Designing a minibinder for riboflavin kinase

The starting design is a helical minibinder of 93 residues that rests its first two helices against riboflavin kinase from Methanocorpusculum labreanum.

Target sequence: METIDAEDAACLRRIALLGGCKGPVRLSTQALGDQLGISQQTASRRLQSLEKAQMISRTAESTGQYVLVTRSGEEHLRREFAEYAKIFDVKDEQYVLTGTVMSGVGEGRYYMSIPHYQEQFEKLCGFTPYPGTLNIKLNPQSVLIRKRMDSLEWTIVPGFKDEHRMFGEARCIKCTISGIPCAIVVPGRTHHPEEVIEVISGTQLRDALDLTENSEVVVVIG

Starting binder: GEREKKEIKLLYEEAAEYYYDFLEEKGGKASKDVFKALVEILKVVESSKNLEEVKERLKKLDFSAFPLAQEFFDNYMNFLKNDAPQFLKERLQ

Predicted structure:
């Protein structure tokens, strides 16, 4: 991951505040400079630096440009947020998610059986994943908690390519269910509703915990 | 309506996700042409009424002069044709 200096970081934050993490935003170097208290020329150099560092995508037009914060740029902003959380003494509260077991769309078994992912998860989480995911539909209170977890420091599972397709990066965070080591996995291309999480473990959780459809489960982060 | 506004928002957000995935697949060398194509696509999506109008209006765009942009556009058009109805059903139910 590329690093950027403090002035470039301020520019990146301004772009994000304008909505640049949600879609391309239209801006001019004059307007950006005015908002940051710098010259148009300096704002232009900051945008070029951010683009070179792959923190933004941009395209020029005659009356300004469209700018989008990349996933690398968003990751930088999330690291800054984690630092502010430490500064304001926001300790990692024990996050507890409650939900019920549900059937998945069937792709978790395939992805978790791929040797490269198994090697990555063993290195990153300390277990070789059983091929399959436990899908959990969160109760409404846990959906809100899950959204707040977006600000936590997730472990990046790097993407890779094999002879048939490209596999994008994913994020994971360690958790436990009834004391069993697990991790929540968020693939980069998930199509699951936001109220559904996918959990992996070194054992088949359904068998280990005698779970069936609609069984209640408690997921403890940390 | 409200449902159609949510539909357009979901299609908009998914186009951005397709761009991010394309950028990662090409090793971060996605050209300015691909990003320009995303912007043109999003202008159409944002101003469209529903999925069928999005598909109809996007067919009029042509990126053949820019091979990577054309490839990105084809990926999103394939999503709209083959996956979007189920994608929307899952998220609007």
């Amino acid at each position: 991951m590329e690093t950027i200096d403090a002035e470039d970081a301020a520019c990146l934050r301004r772009i994000a505040l304008l909505g640049g993490c949600k879609g391309p935003v239209r801006l001019s170097t004059q307007a950006l400079g005015d908002q940051l208290g710098i010259s148009q020329q300096t704002a232009s150099r900051r945008l070029q630096s951010l683009e070179k560092a792959q923190m933004i995508s941009r395209t020029a037009e005659s009356t300004g440009q469209y700018v989008l914060v990349t996933r690398s740029g968003e990751e930088h902003l999330r690291r800054e947020f984690a630092e502010y959380a430490k500064i304001f003494d926001v300790k990692d509260e024990q996050y507890v998610l409650t939900g019920t077991v549900m059937s998945g769309v069937g792709e978790g078994r395939y992805y978790m059986s791929i040797p490269h992912y198994q090697e990555q998860f063993e290195k990153l989480c300390g277990f070789t994943p059983y091929p399959g995911t436990l899908n959990i539909k969160l109760n409404p209170q846990s959906v809100l908690i899950r959204k707040r977890m977006d600000s936590l420091e997730w472990t990046i599972v790097p993407g890779f390519k094999d002879e048939h397709r490209m596999f994008g990066e994913a994020r994971c965070i360690k958790c436990t269910i009834s004391g069993i080591p697990c991790a929540i996995v968020v693939p980069g291309r998930t199509h699951h509703p936001e109220e559904v999480i996918e959990v992996i473990s070194g054992t088949q959780l359904r068998d280990a915990l005698d779970l069936t459809e609609n069984s209640e489960v408690v997921v403890v982060i940390g | 309506g409200e449902r159609e506004k949510k539909e357009i928002k979901l299609l908009y957000e998914e186009a951005a996700e397709y761009y991010y995935d394309f950028l990662e697949e090409k090793g971060g060398k996605a050209s300015k042409d691909v990003f320009k194509a995303l912007v043109e696509i999003l202008k159409v999506v944002e101003s469209s009424k529903n999925l069928e109008e999005v598909k109809e209006r996007l067919k009029k765009l042509d990126f053949s002069a820019f091979p990577l942009a054309q490839e990105f556009f084809d990926n999103y058009m394939n999503f709209l044709k083959n996956d979007a109805p189920q994608f929307l059903k899952e998220r609007l139910q």

All structures and effects on binding described here come from computation, not from laboratory measurement. Residues belong to the binder unless marked as the target's.

On helix 1, Tyr19 and Tyr20 lie against target Leu68, while Glu17 and Asp21 form salt bridges with target Arg71. On helix 2, Phe35 touches the target's loop residue Pro24 and strand residues Ser57, Arg58, Thr59, Tyr66, Val67 and Leu68. Lys32 and Lys43 pair with target Glu51 and Glu61, respectively. Each step starts from the best design so far, and only improvements are carried forward.

What does Glu17→Arg do? Predicted binding hardly changes. The salt bridge with target Arg71 becomes a like-charge pairing, but the pose shifts and the arginine hydrogen-bonds to the backbone of target His191 and His192, which may compensate.

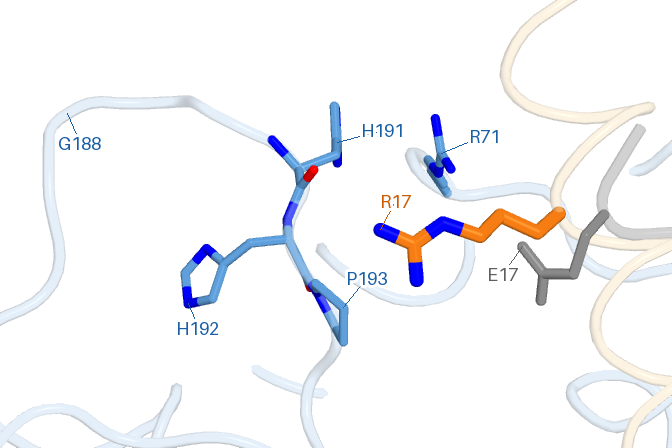
Glu17→Arg, with the old side chain gray, the new one orange, and target residues including Arg71, His191 and His192 blue. Here and below, any dashes link polar atoms that lie close in one sampled model; the text goes by what most predictions agree on, which may be fewer bonds.

How does Phe35→His fare? It underperforms severely in silico. The model can no longer place the binder reliably, suggesting that a smaller, more polar ring cannot reproduce phenylalanine's broad packing on the target's strands.

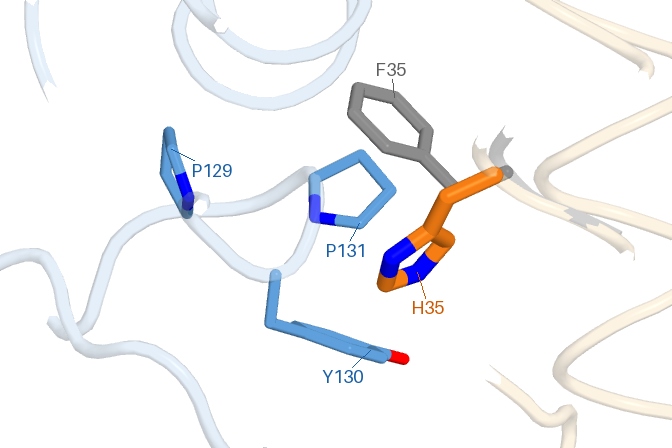
Phe35→His with target Pro129, Tyr130 and Pro131.

What about Asp21→Val + Glu25→Phe + Phe87→Thr? The design is about as likely to bind, by the model. Val21 trades the bridge to target Arg71 for packing around target Met166, which Phe25, also on helix 1, touches too. Thr87 on helix 4 makes little contact. Nonpolar packing may offset the lost charge pair.

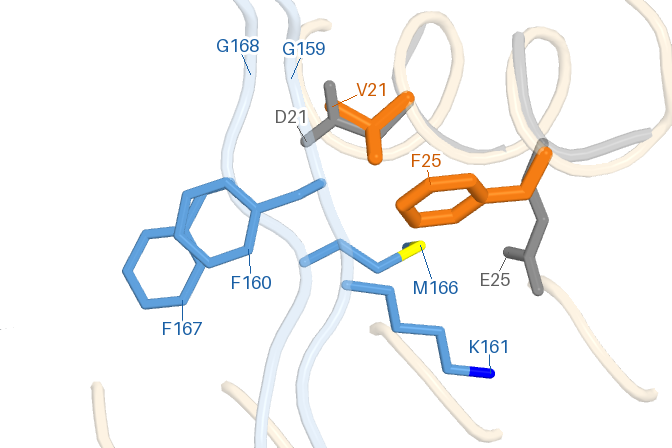
Asp21→Val + Glu25→Phe with target Phe160, Lys161, Met166 and Phe167.

Does Glu14→Thr + Gly28→Gln + Phe35→Met help? No, it is predicted to diminish binding. Met35 keeps most of the ring's contacts but misses target Val67, the loop residue Gln28 meets target Gln54, and Thr14 has no lasting partner. The pose shifts, and Tyr20 and Lys32 lose contacts. No single substitution can be blamed.

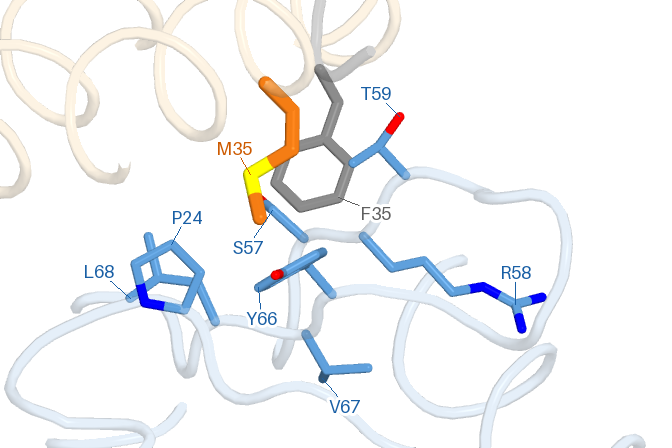
Phe35→Met with target Pro24, Ser57, Tyr66, Val67 and Leu68.

What comes of Phe87→His? It performs about the same in silico. This previously unengaged position gains hydrogen bonds to target Tyr111 and Arg165, and the contacts do not explain why no benefit follows.

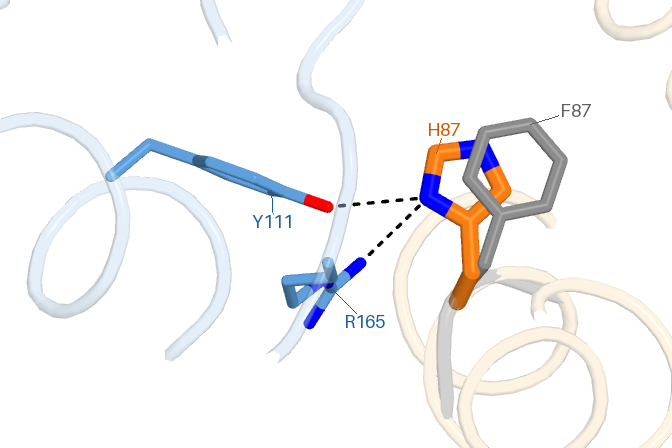
Phe87→His with target Tyr111 and Arg165.

How does the design respond to Phe35→Glu? It becomes far less likely to bind, by the model, and no dependable placement emerges. Burying a carboxylate where the ring covered target Pro24, Tyr66 and Leu68 is probably costly, since the charge must shed its water.

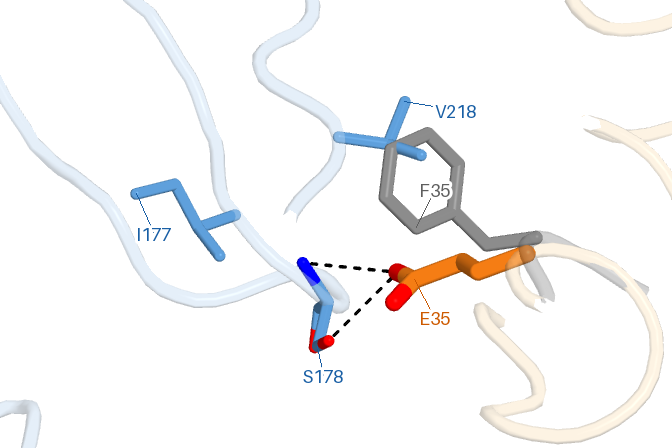
Phe35→Glu with target Ile177, Ser178 and Val218.

Does Arg91→Lys matter? Predicted binding holds level. The arginine on helix 4 leans on target His191, whereas lysine finds no regular partner, so that contact seems dispensable.

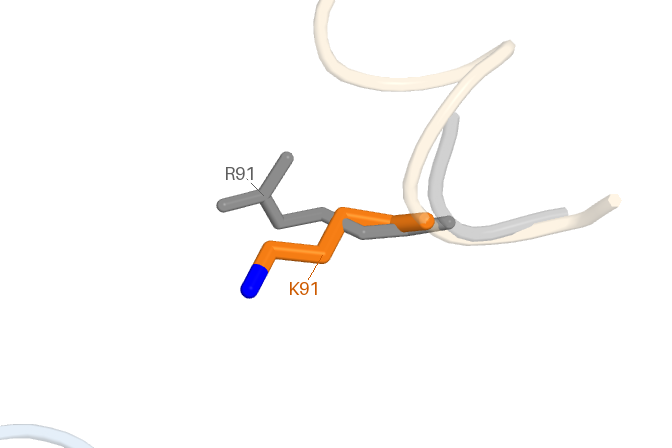
Arg91→Lys, with no target residue near enough to draw.

What happens with Tyr20→Arg + Glu24→Trp + Glu25→Val + Phe35→Leu? The set roughly ties the best design so far in silico. Arg20 forms a salt bridge with target Glu74, and Trp24 and Val25 add packing around target Gly159. Leu35, however, loses target Pro24, Tyr66 and Val67. Gains on helix 1 may cancel losses on helix 2.

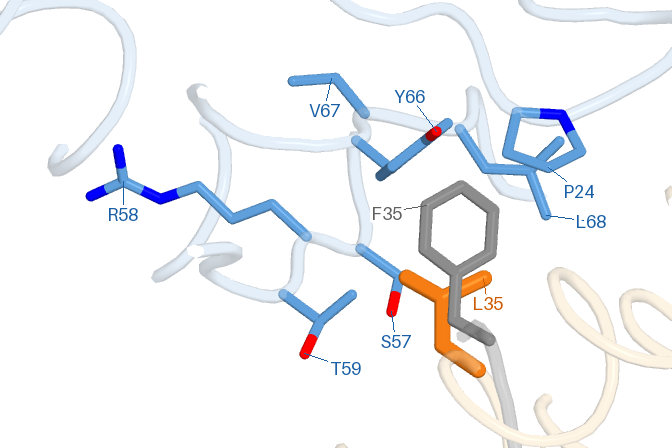
Phe35→Leu with target Pro24, Ser57, Thr59, Tyr66 and Leu68.

And Glu17→Asp + Asp21→Trp + Val39→Leu? This is predicted to diminish binding sharply, leaving the pose uncertain. It alters both acidic partners of target Arg71 and enlarges the helix 2 side chain that sat against target Pro24 and Tyr66. Lost charge pairing or crowding could be responsible.

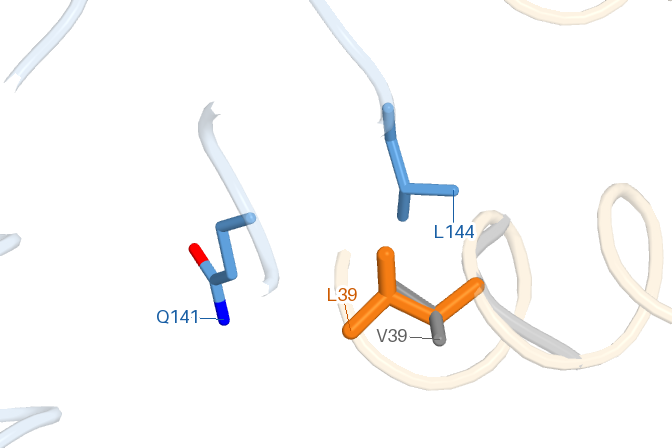
Val39→Leu with target Gln141 and Leu144.

Where does Glu17→Ser + Tyr19→Gln + Asp21→Glu + Lys32→Tyr lead? The design underperforms by a wide margin in silico and has no trustworthy pose. The replaced residues held target Arg71, Ser57, Leu68 and Glu51, so the step may loosen too many attachments at once.

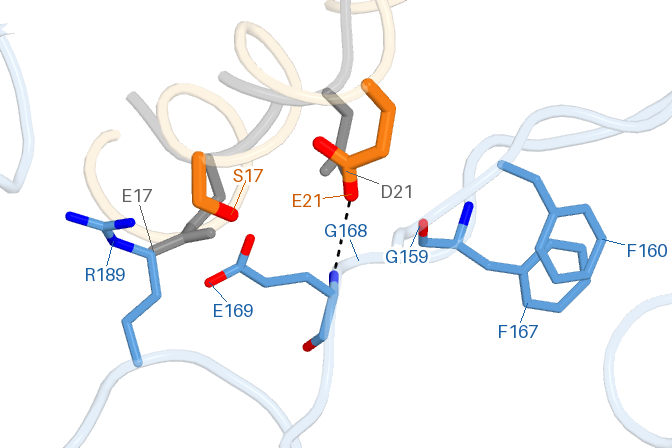
Glu17→Ser + Asp21→Glu with target Phe160, Phe167, Glu169 and Arg189.

What is the effect of Asp21→Trp + Phe87→Thr + Glu90→His + Arg91→Tyr? Modelled binding stays much the same. Trp21 exchanges the bridge to target Arg71 for contact with target Phe160, Lys161 and Met166. On helix 4, Thr87 only grazes the target, while His90 reaches target Tyr111 and Tyr91 hydrogen-bonds to target Arg189. Tryptophan at position 21 is thus tolerated in this company.

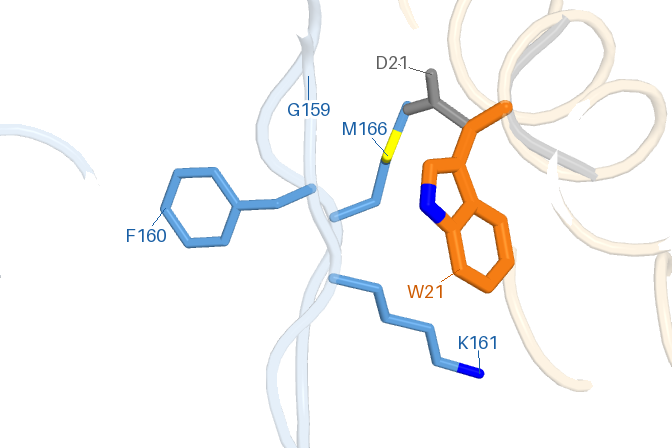
Asp21→Trp with target Gly159, Phe160, Lys161 and Met166.

How does Glu25→Trp + Lys43→Phe + Phe87→Asn compare? By the model, it is much less likely to bind, and its placement is unresolved. Of the three original residues, only Lys43 was well engaged, with target Glu61 and Tyr66. Yet earlier steps lose those contacts at no net cost, so the new bulky rings may share the blame.

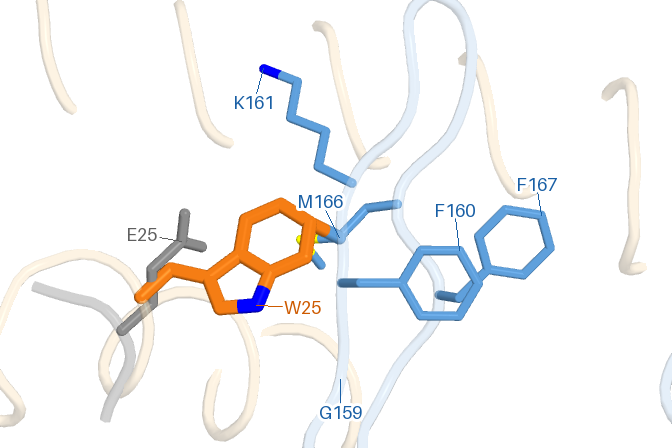
Glu25→Trp with target Phe160, Lys161, Met166 and Phe167.

What does Tyr20→Glu bring? It outperforms the starting design in silico and becomes the best design so far. Glutamate still rests on target Thr70 and Arg71 but leaves Leu68, and its hydrogen bond moves from the backbone of target Val69 to that of Arg71. A flexible polar side chain may suit this spot, where a target strand gives way to a helix.

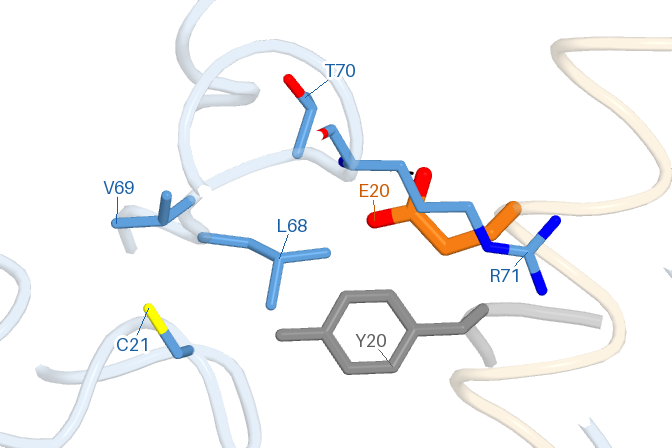
Tyr20→Glu with target Leu68, Val69, Thr70 and Arg71.

On that background, what does Glu17→Arg + Glu20→Lys + Arg91→Lys do? It is predicted to boost binding, and all three substitutions are kept. Lys20 retains the packing on target Thr70 and Arg71, now hydrogen-bonds to the backbone of target Cys21, and pairs with target Glu74. These bonds may outweigh having both Arg17 and Lys20 near the target's positive Arg71. Lys91 makes no lasting contact. The substitutions at 17 and 91 were each neutral alone, but Lys20 is not tested separately.

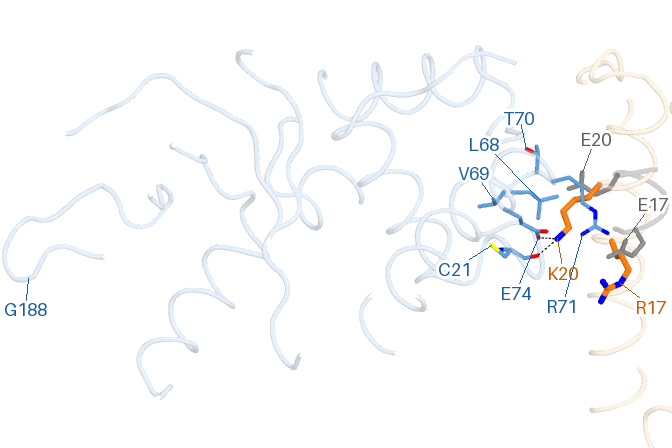
Glu17→Arg + Glu20→Lys with target Cys21, Thr70, Arg71 and Glu74.

How does Phe35→Leu fare on its own? It underperforms the best design so far in silico, so phenylalanine stays. Leucine preserves much of the packing but misses target Tyr66 and Val67. The patch appears to reward a broad, flat ring as well as nonpolar character.

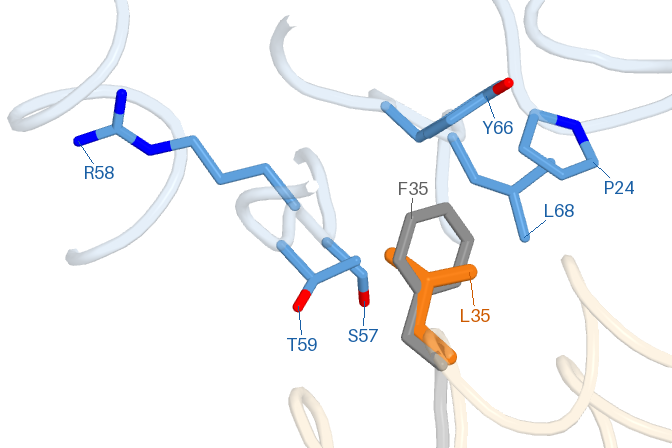
Phe35→Leu with target Pro24, Ser57, Arg58, Thr59, Tyr66 and Leu68.

Does Lys29→Val + Lys81→Glu + Asn82→Gln change anything? Expected binding is essentially unaltered. None of these positions held the target before. Now Val29, in the loop after helix 1, just brushes target Gln54, and the two helix 4 residues remain unengaged.

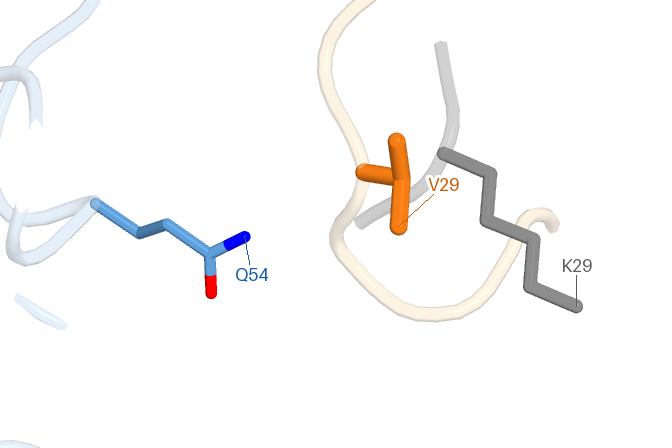
Lys29→Val with target Gln54.

What follows from Lys6→Glu + Tyr12→Arg + Glu25→Ser + Leu42→Ala? The design is more likely to bind, by the model, and all four are carried forward. Where Tyr12 on helix 1 only skimmed the target, Arg12 hydrogen-bonds to the backbone of target Pro24. On helix 2, the smaller Ala42 still touches that proline, and Leu38 joins it. Glu6 and Ser25 have no regular partners. A closer fit around the target loop is plausible, though the credit belongs to the set.

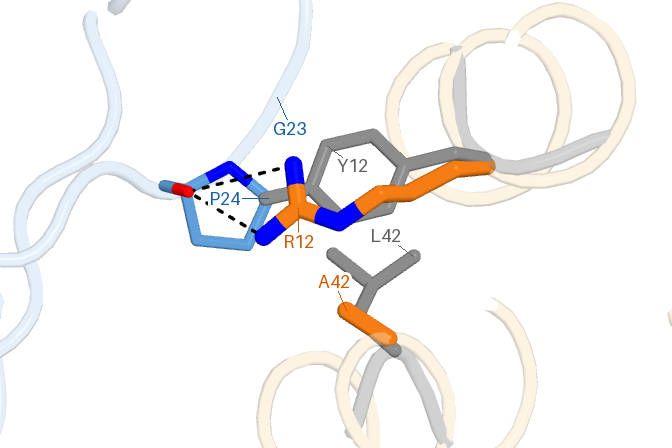
Tyr12→Arg + Leu42→Ala with target Gly23 and Pro24.

What about Lys29→Val + Ala30→Pro + Lys55→Ile + Leu68→Asp? It comes out about even in silico and is not adopted. The loop residue Pro30 settles against target Gln54, where alanine only grazed target Ser57. Val29 makes scant contact, and Ile55 on helix 3 and Asp68 on helix 4 make none that persists.

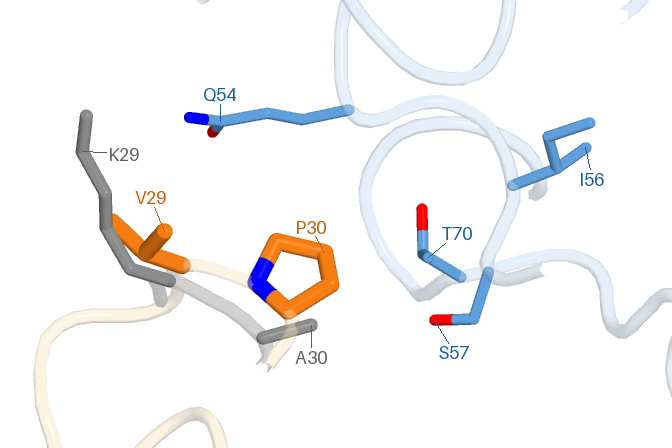
Lys29→Val + Ala30→Pro with target Gln54, Ile56, Ser57 and Thr70.

The best design overall carries Lys6→Glu + Tyr12→Arg + Glu17→Arg + Tyr20→Lys + Glu25→Ser + Leu42→Ala + Arg91→Lys. It far outperforms the starting design in silico, and its interface is predicted with confidence.

Final binder: GEREKEEIKLLREEAARYYKDFLESKGGKASKDVFKALVEIAKVVESSKNLEEVKERLKKLDFSAFPLAQEFFDNYMNFLKNDAPQFLKEKLQ

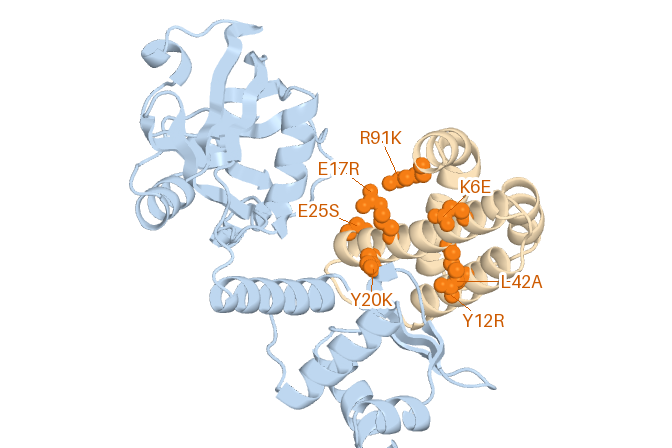
The final complex, with the target pale blue, the binder pale orange, and side chains that differ from the start as orange spheres.

What, then, does this target want from a binder? The predictions favor phenylalanine at position 35, spread across the target's strands and Pro24. Leucine does less well there, and histidine and glutamate do far worse. At position 20 they favor a flexible polar side chain that can hydrogen-bond to the target backbone. Either charge can serve, and the lysine of the best design also reaches target Glu74. Around target Pro24, the favored combination includes a hydrogen-bond donor at 12 and a small side chain at 42.

Tyr19 and Val39 supply further packing, while Asp21, Lys32 and Lys43 pair with target Arg71, Glu51 and Glu61. Asp21 can be traded for nonpolar packing, but every step that alters position 19, 32, 39 or 43 is predicted to diminish binding greatly. Those four are safest left alone, although none is tested singly. Extra contacts from helix 4 or the loop after helix 1 bring no predicted gain, so the predictions favor refining the fit of helices 1 and 2 around an intact Phe35.